Engineer: A tryptophan on an exposed helix, with another one turn away, marks this site on a bacterial histidine phosphatase family protein. The binder is a nanobody, numbered sequentially along its chain.

The target is: MKRLILIRHAKAEPAEKANTRDVDRALSPRGQRDAQRMGQWLGGIIPSVDRVIASPARRTRETAEELMRFWQPVPPAIEYVDRLYLPSLDEVWAVIWSFEPVWETVALIGHNPSISELRDALTGTAHAPMPTCAIAVLRCQASSWAHVLPQRCSIEHYRTPAES

The starting nanobody is: QVQLVESGGGLVQAGGSLRLSCAASGFTSSVWRMEWYRQAPGKEREGVALLLPSGHGTRYADSVKGRFTISRDNAKNTVYLQMNSLKPEDTAVYYCNVWYLRSSTTIDEYWGQGTQVTVSA

The two are predicted to dock like this:
Amino acid sequence: MKRLILIRHAKAEPAEKANTRDVDRALSPRGQRDAQRMGQWLGGIIPSVDRVIASPARRTRETAEELMRFWQPVPPAIEYVDRLYLPSLDEVWAVIWSFEPVWETVALIGHNPSISELRDALTGTAHAPMPTCAIAVLRCQASSWAHVLPQRCSIEHYRTPAES
Amino acid sequence: QVQLVESGGGLVQAGGSLRLSCAASGFTSSVWRMEWYRQAPGKEREGVALLLPSGHGTRYADSVKGRFTISRDNAKNTVYLQMNSLKPEDTAVYYCNVWYLRSSTTIDEYWGQGTQVTVSA
């Protein structure tokens, strides 16, 4: 049984306001507050994870940094994976299958639409798209990450900043 | 529809080498993973080598690590298992298994027919 935590990055500043590339957009002040609150909640229910896997975009990096504060005393290692920047869902599947078999709990921080579509594919149930900083904790019936299949996961916990 | 054909099995003396091939046809997506399994008489089928989607690497069972190498030839749509320093305990029917992402929400699984490998002492 594997646990996959799907996280959509927190709210970012618009690119035109910051006069910066999309990949370089920082979290807004609201996004920072949301990531802190969601990290506190997540750390309270899932006290540790084996690895954090994230898009390299600034907004996903900054979301990860806020969440990591709540996984103590030793925060997990984080890996930034280039193909998770605005990926197709196919690219996200390939990344999941590549997770180390020894990892039991992995947090994946990414972007819509792929992060919401992945949640729906894994659970077999269509839901409203995940808002920024939403977190879905899934339990997947697989002996290894390379054996994760659609419709073999269930939502253990789901929360958005509006509910916190 | 995807079809898989294994070849390259046979009889070899201990210490020898064989190269298994799994030729695939019918792929329309670039996202797939392939695993070689083996099944010795009276034993459960076991995974021996895994080829992850392109760019994501390979994995091996401890019993074959350092002796077996999995690789792909994209031009021929063929996956290979190079088996070196073969031992009698490697004797088994070898199968290729593919998980193929047919759409972003649908994964199809395929098995080949198997190819016999026999390693004599």

How do they meet?

Analyst: All structures and outcomes here are computed, and none is measured. That tryptophan is target W97, and its neighbour is W93. Binder R33, L52, P53, W99 and I107 gather around W97, while L101 and I107 lie against W93. Nearby are the target's acidic D90 and basic R83.

Engineer: The starting design is the current lead. What does L52->Y do in CDR2?

Analyst: Predicted binding is far weaker. L52 rests against target W97 and S98, but with tyrosine the nanobody has no reliable placement. A rigid ring may be too bulky there.

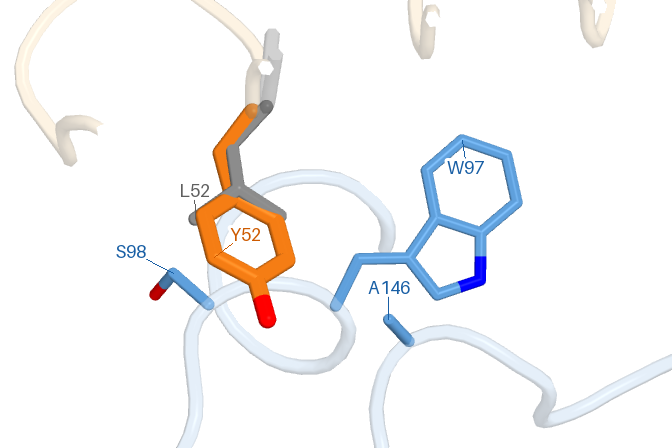
Binder L52->Y beside target W97, S98 and A146, with the old side chain gray, the new one orange and target residues blue. In every panel, a dashed line is a polar contact in that particular model; only those that persist from model to model count as bonds in the text.

Engineer: And L50->Y/L101->E, in CDR2 and CDR3?

Analyst: The pair is predicted to be strongly deleterious, and the complex becomes uncertain. L50 only grazes target A146, whereas L101 lies against D90 and W93. Glutamate could repel D90, though the tyrosine may also contribute.

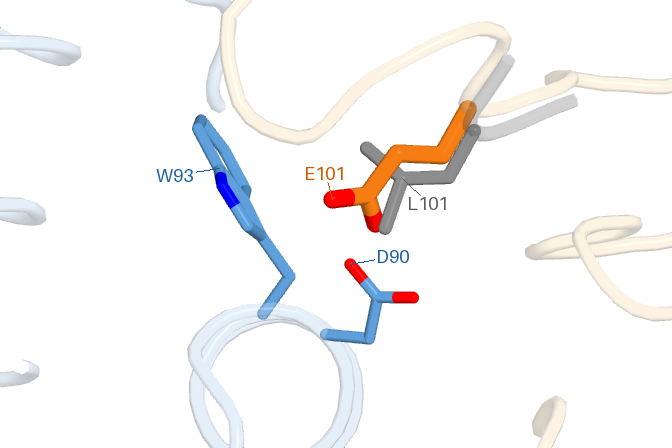
Binder L101->E with target D90 and W93.

Engineer: What about L50->R/S104->R?

Analyst: It comes out far behind in the prediction, with no trustworthy binding mode. In the current lead, S104 of CDR3 touches target L89 and makes a backbone hydrogen bond with W93. Both mutations introduce long, charged side chains, and this variant cannot separate their effects.

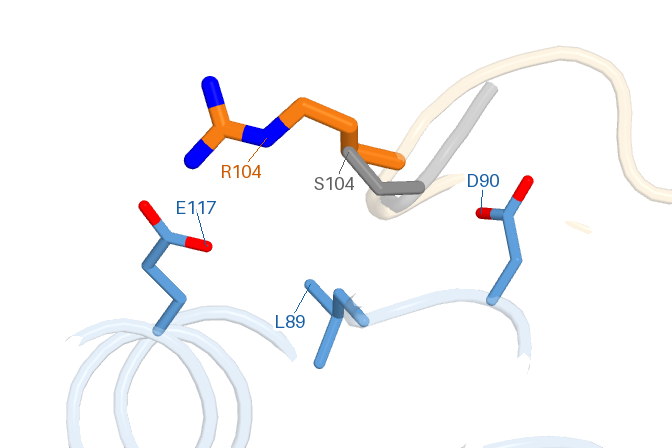
Binder S104->R near target L89, D90 and E117.

Engineer: How does S103->P fare in CDR3?

Analyst: It is predicted to bind more weakly. Neither residue has a lasting contact with the target, yet binder L52 leaves target S98, W99 leaves W97, and R59 loses its hydrogen bond to the F99 backbone. Proline restricts the backbone, so a reshaped loop may unsettle distant contacts.

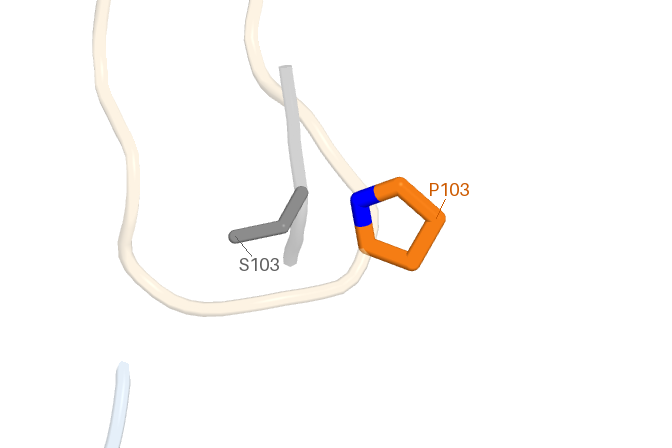
Binder S103->P, with no target residue close enough to draw.

Engineer: What happens with P53->S/L101->P?

Analyst: Predicted binding is weaker. Serine gives up the contacts that P53 in CDR2 makes with target A94 and W97, and proline at 101 keeps D90 but loses W93. The nanobody moves, bringing L50 against target A146 and W99 against P150, while H56 parts from R83 and A94. Reduced cover of the tryptophans is a plausible cost, shared in unknown proportion.

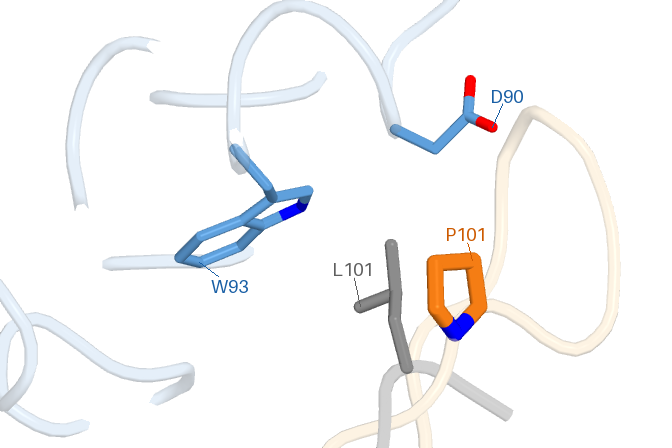
Binder L101->P with target D90 and W93.

Engineer: How about L50->A/E109->D?

Analyst: This variant falls far behind in the prediction and cannot be placed with confidence. L50 is marginal at the interface, and E109 in CDR3 has no persistent target partner, so contacts do not explain it. Shortening either might disturb the nanobody's own loop support.

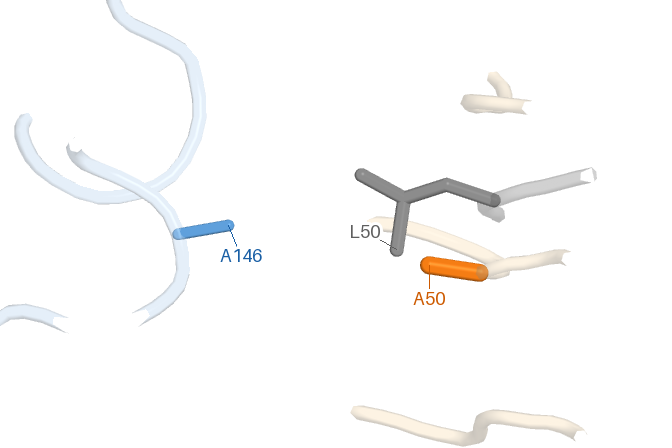
Binder L50->A near target A146.

Engineer: What is the outcome of L52->W/L101->N?

Analyst: It is predicted to bind much more weakly, with no dependable arrangement. Tryptophan puts a large ring where leucine meets target W97 and S98, echoing the tyrosine variant. Asparagine also replaces a hydrophobic neighbour of W93 with a polar one. Either could matter.

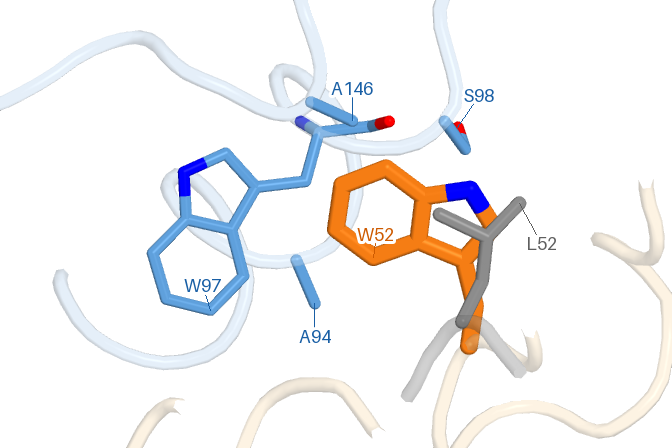
Binder L52->W among target A94, W97, S98 and A146.

Engineer: And V31->M/P53->S?

Analyst: The predicted effect is severely deleterious, leaving the docking unresolved. V31 in CDR1 sits against target D90, and P53 against A94 and W97. Methionine may crowd its spot, while serine removes a nonpolar ring. Both variants carrying P53->S trail, but neither isolates it.

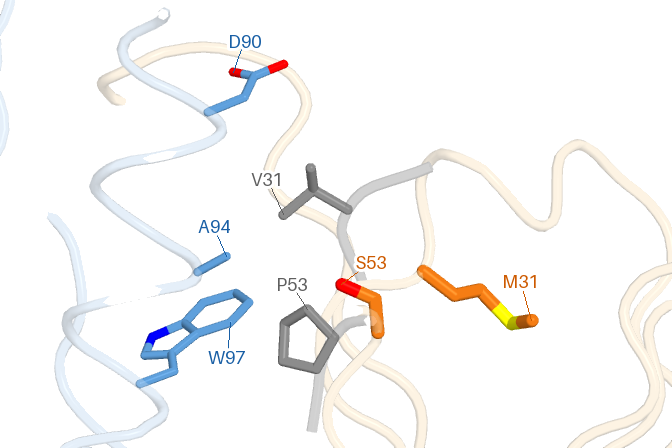
Binder V31->M/P53->S with target D90, A94 and W97.

Engineer: What does G55->N do in CDR2?

Analyst: It comes out behind in the prediction. Glycine brushes target R83, and asparagine finds no regular partner. Farther away, binder W99 loses target W97 and H147. The turn may depend on glycine's backbone freedom, though the link to W99 is unclear.

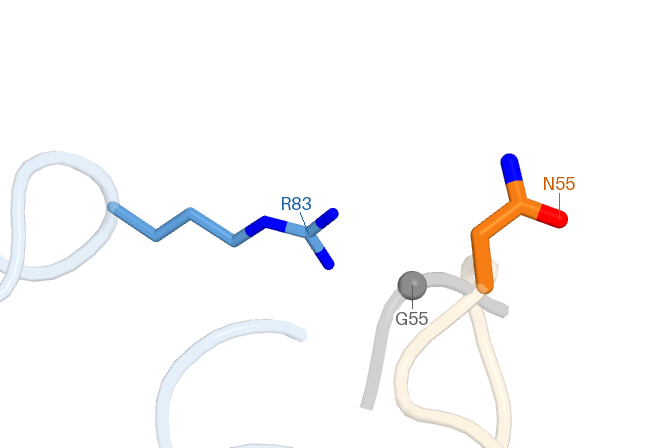
Binder G55->N near target R83.

Engineer: What about S103->D/I107->L, both in CDR3?

Analyst: Predicted binding is much weaker, and no convincing complex emerges. S103 has no regular partner, but I107 nestles among target W93, W97, L149 and P150. Leucine branches differently and may fit that patch poorly, or aspartate may disturb the loop.

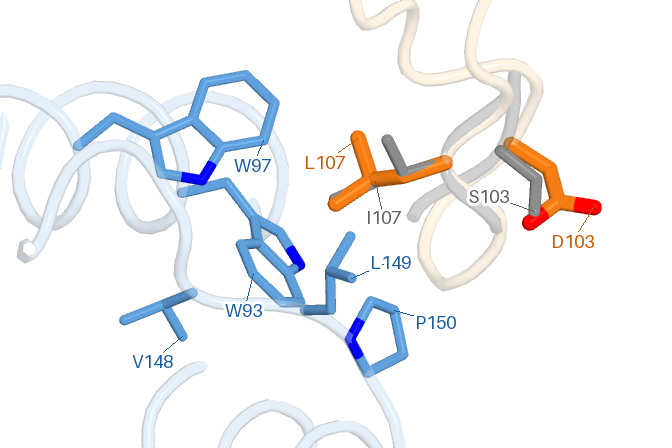
Binder S103->D/I107->L with target W93, W97, L149 and P150.

Engineer: How does L52->V/S54->G fare in CDR2?

Analyst: The combination is predicted to be highly deleterious, and its position on the target is uncertain. Valine has less reach than the leucine touching target W97 and S98. Glycine replaces a serine that just skims R83, and could loosen the loop.

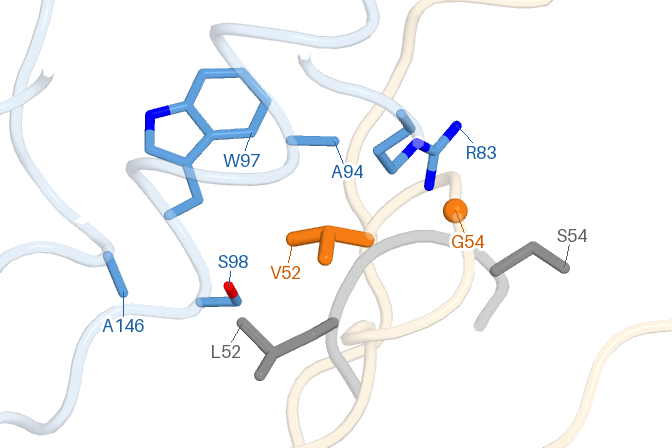
Binder L52->V/S54->G near target R83, A94, W97 and S98.

Engineer: And S54->G alone?

Analyst: It is predicted to bind more weakly, though the drop is smaller than for the pair. The faint contact with target R83 disappears, and binder H56 loses V95 and S98, including its hydrogen bond to S98. Serine may help hold the turn that positions H56.

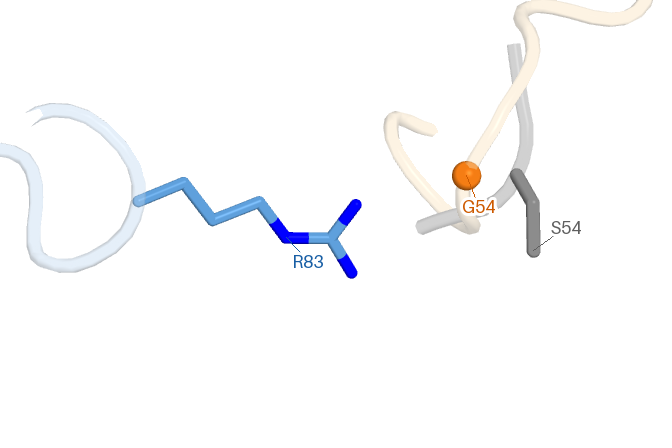
Binder S54->G near target R83.

Engineer: What does L101->F do?

Analyst: It is predicted to be beneficial and becomes the current lead. Leucine touches target D90 and W93, whereas phenylalanine also reaches L89 and W97. A broad nonpolar ring seems to suit this aromatic surface, consistent with the setbacks of variants carrying glutamate, asparagine or proline here.

The nanobody also resettles. Binder R33 meets target L149, P53 moves from A94 to D90, and S54 gains a hydrogen bond to D90. L52 lets go of S98, and H56 of V95.

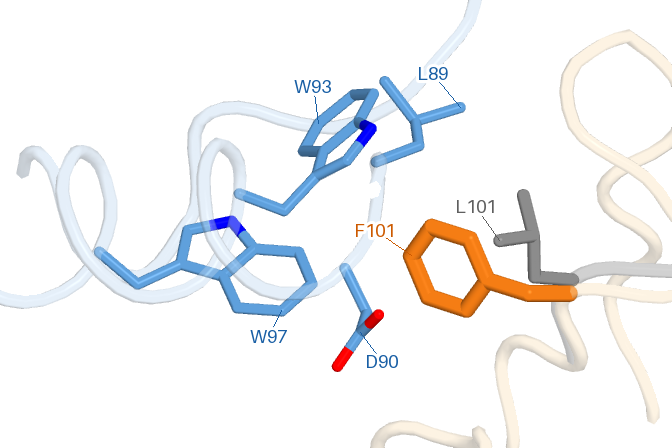
Binder L101->F with target L89, D90, W93 and W97.

Engineer: With F101 carried forward, what about L52->V?

Analyst: It comes out far behind the current lead in the prediction. Valine still touches target W97, but the binder repositions. R33 trades L149 for a hydrogen bond to H147, L50 meets A146, and P53 returns from D90 to A94. The hydrogen bond from S54 to D90 is lost. The shorter side chain may keep its W97 contact only at the expense of the surrounding fit.

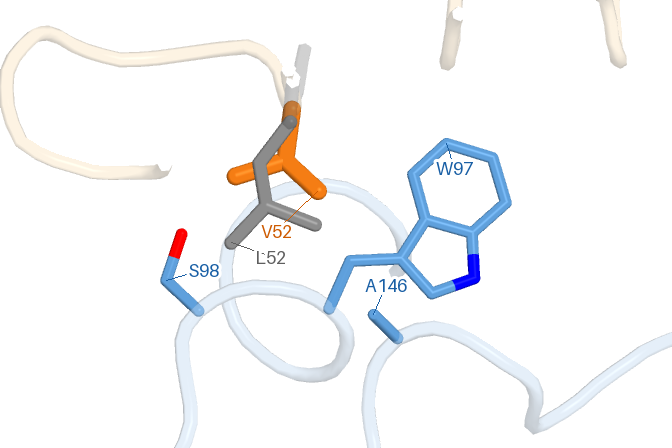
Binder L52->V with target W97, S98 and A146.

Engineer: And L52->M/S104->R, also on the F101 design?

Analyst: This variant is predicted to bind more tightly, so both mutations join the current lead. Methionine keeps target W97 and adds A94. Its flexible, unbranched chain may fit where rings and valine do not.

In the F101 design, S104 hydrogen-bonds to target E117. Arginine makes a salt bridge with that glutamate, lies along L89 and hydrogen-bonds to the P87 backbone. Elsewhere, binder V31 gains L89 and R59 bonds to the W97 backbone.

Neither mutation can take sole credit. The earlier setback involving S104->R may reflect its partner L50->R, or the absence of F101.

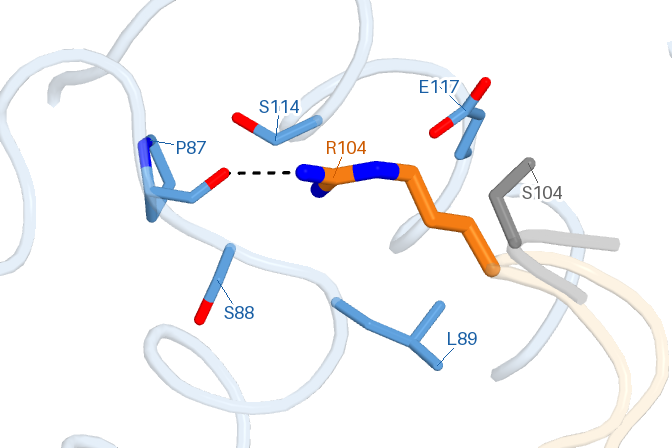
Binder S104->R with target P87, L89 and E117.

Engineer: What does T105->Y do in CDR3?

Analyst: Predicted binding is far weaker than for the current lead. Threonine rests against target E117, while tyrosine merely grazes D120 and Q151. Binder W32 gains D90, W93 and W97, but V31 loses L89 and D90, and F101 loses L89. The large ring probably forces a rearrangement that the new contacts do not repay.

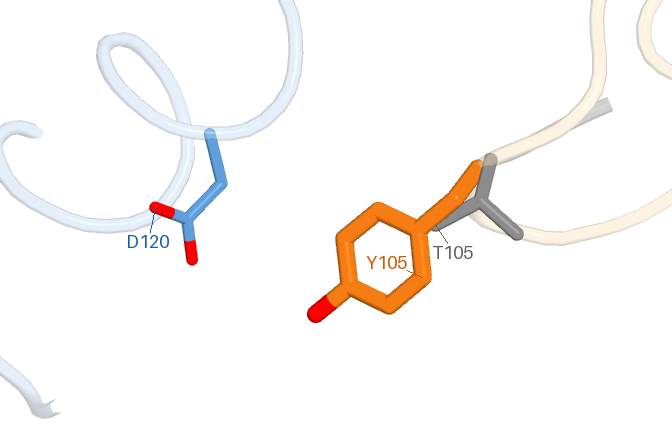
Binder T105->Y near target D120.

Engineer: Which design is best overall?

Analyst: The one carrying L52->M/L101->F/S104->R. It comes out far ahead of the start in the prediction, with a confidently modelled interface.

Its sequence is: QVQLVESGGGLVQAGGSLRLSCAASGFTSSVWRMEWYRQAPGKEREGVALLMPSGHGTRYADSVKGRFTISRDNAKNTVYLQMNSLKPEDTAVYYCNVWYFRSRTTIDEYWGQGTQVTVSA

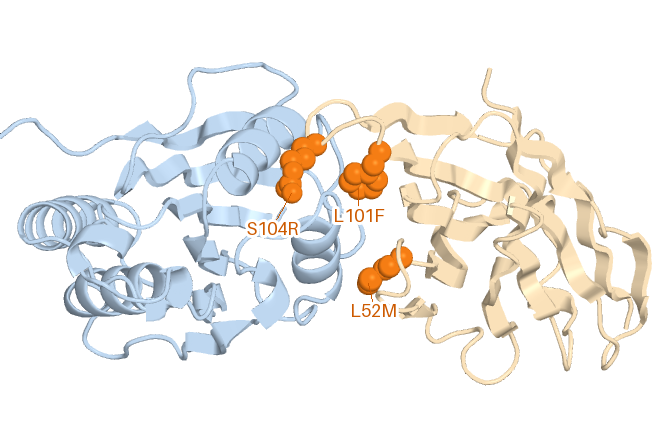
The final complex, with the target pale blue, the binder pale orange and the side chains at 52, 101 and 104 as orange spheres.

Engineer: So what does this target want from a binder?

Analyst: The predictions favor close nonpolar cover of target W93 and W97, extending to L89, L149 and P150. Binder F101 spans both tryptophans, with the clearest evidence from a single mutation. M52, P53 and R33 flank W97, I107 covers W93 and P150, and W99 lies against L149 and P150. Position 52 appears to need a medium-sized aliphatic chain, leucine or methionine.

Around that core, the predictions favor matched polar partners. Binder S54 and H56 hydrogen-bond to target D90, H56 also to R83, E35 to H147, and R59 to the W97 backbone. R104, introduced together with M52, pairs with target E117 beside a compact T105.

They disfavor large rings or valine at 52, tyrosine at 105, and the loop mutations S54->G, G55->N and S103->P, even though those loop positions start with little or no target contact. Replacing L50, P53 or I107, or making 101 polar, also looks unfavorable, though that evidence comes only from paired mutations.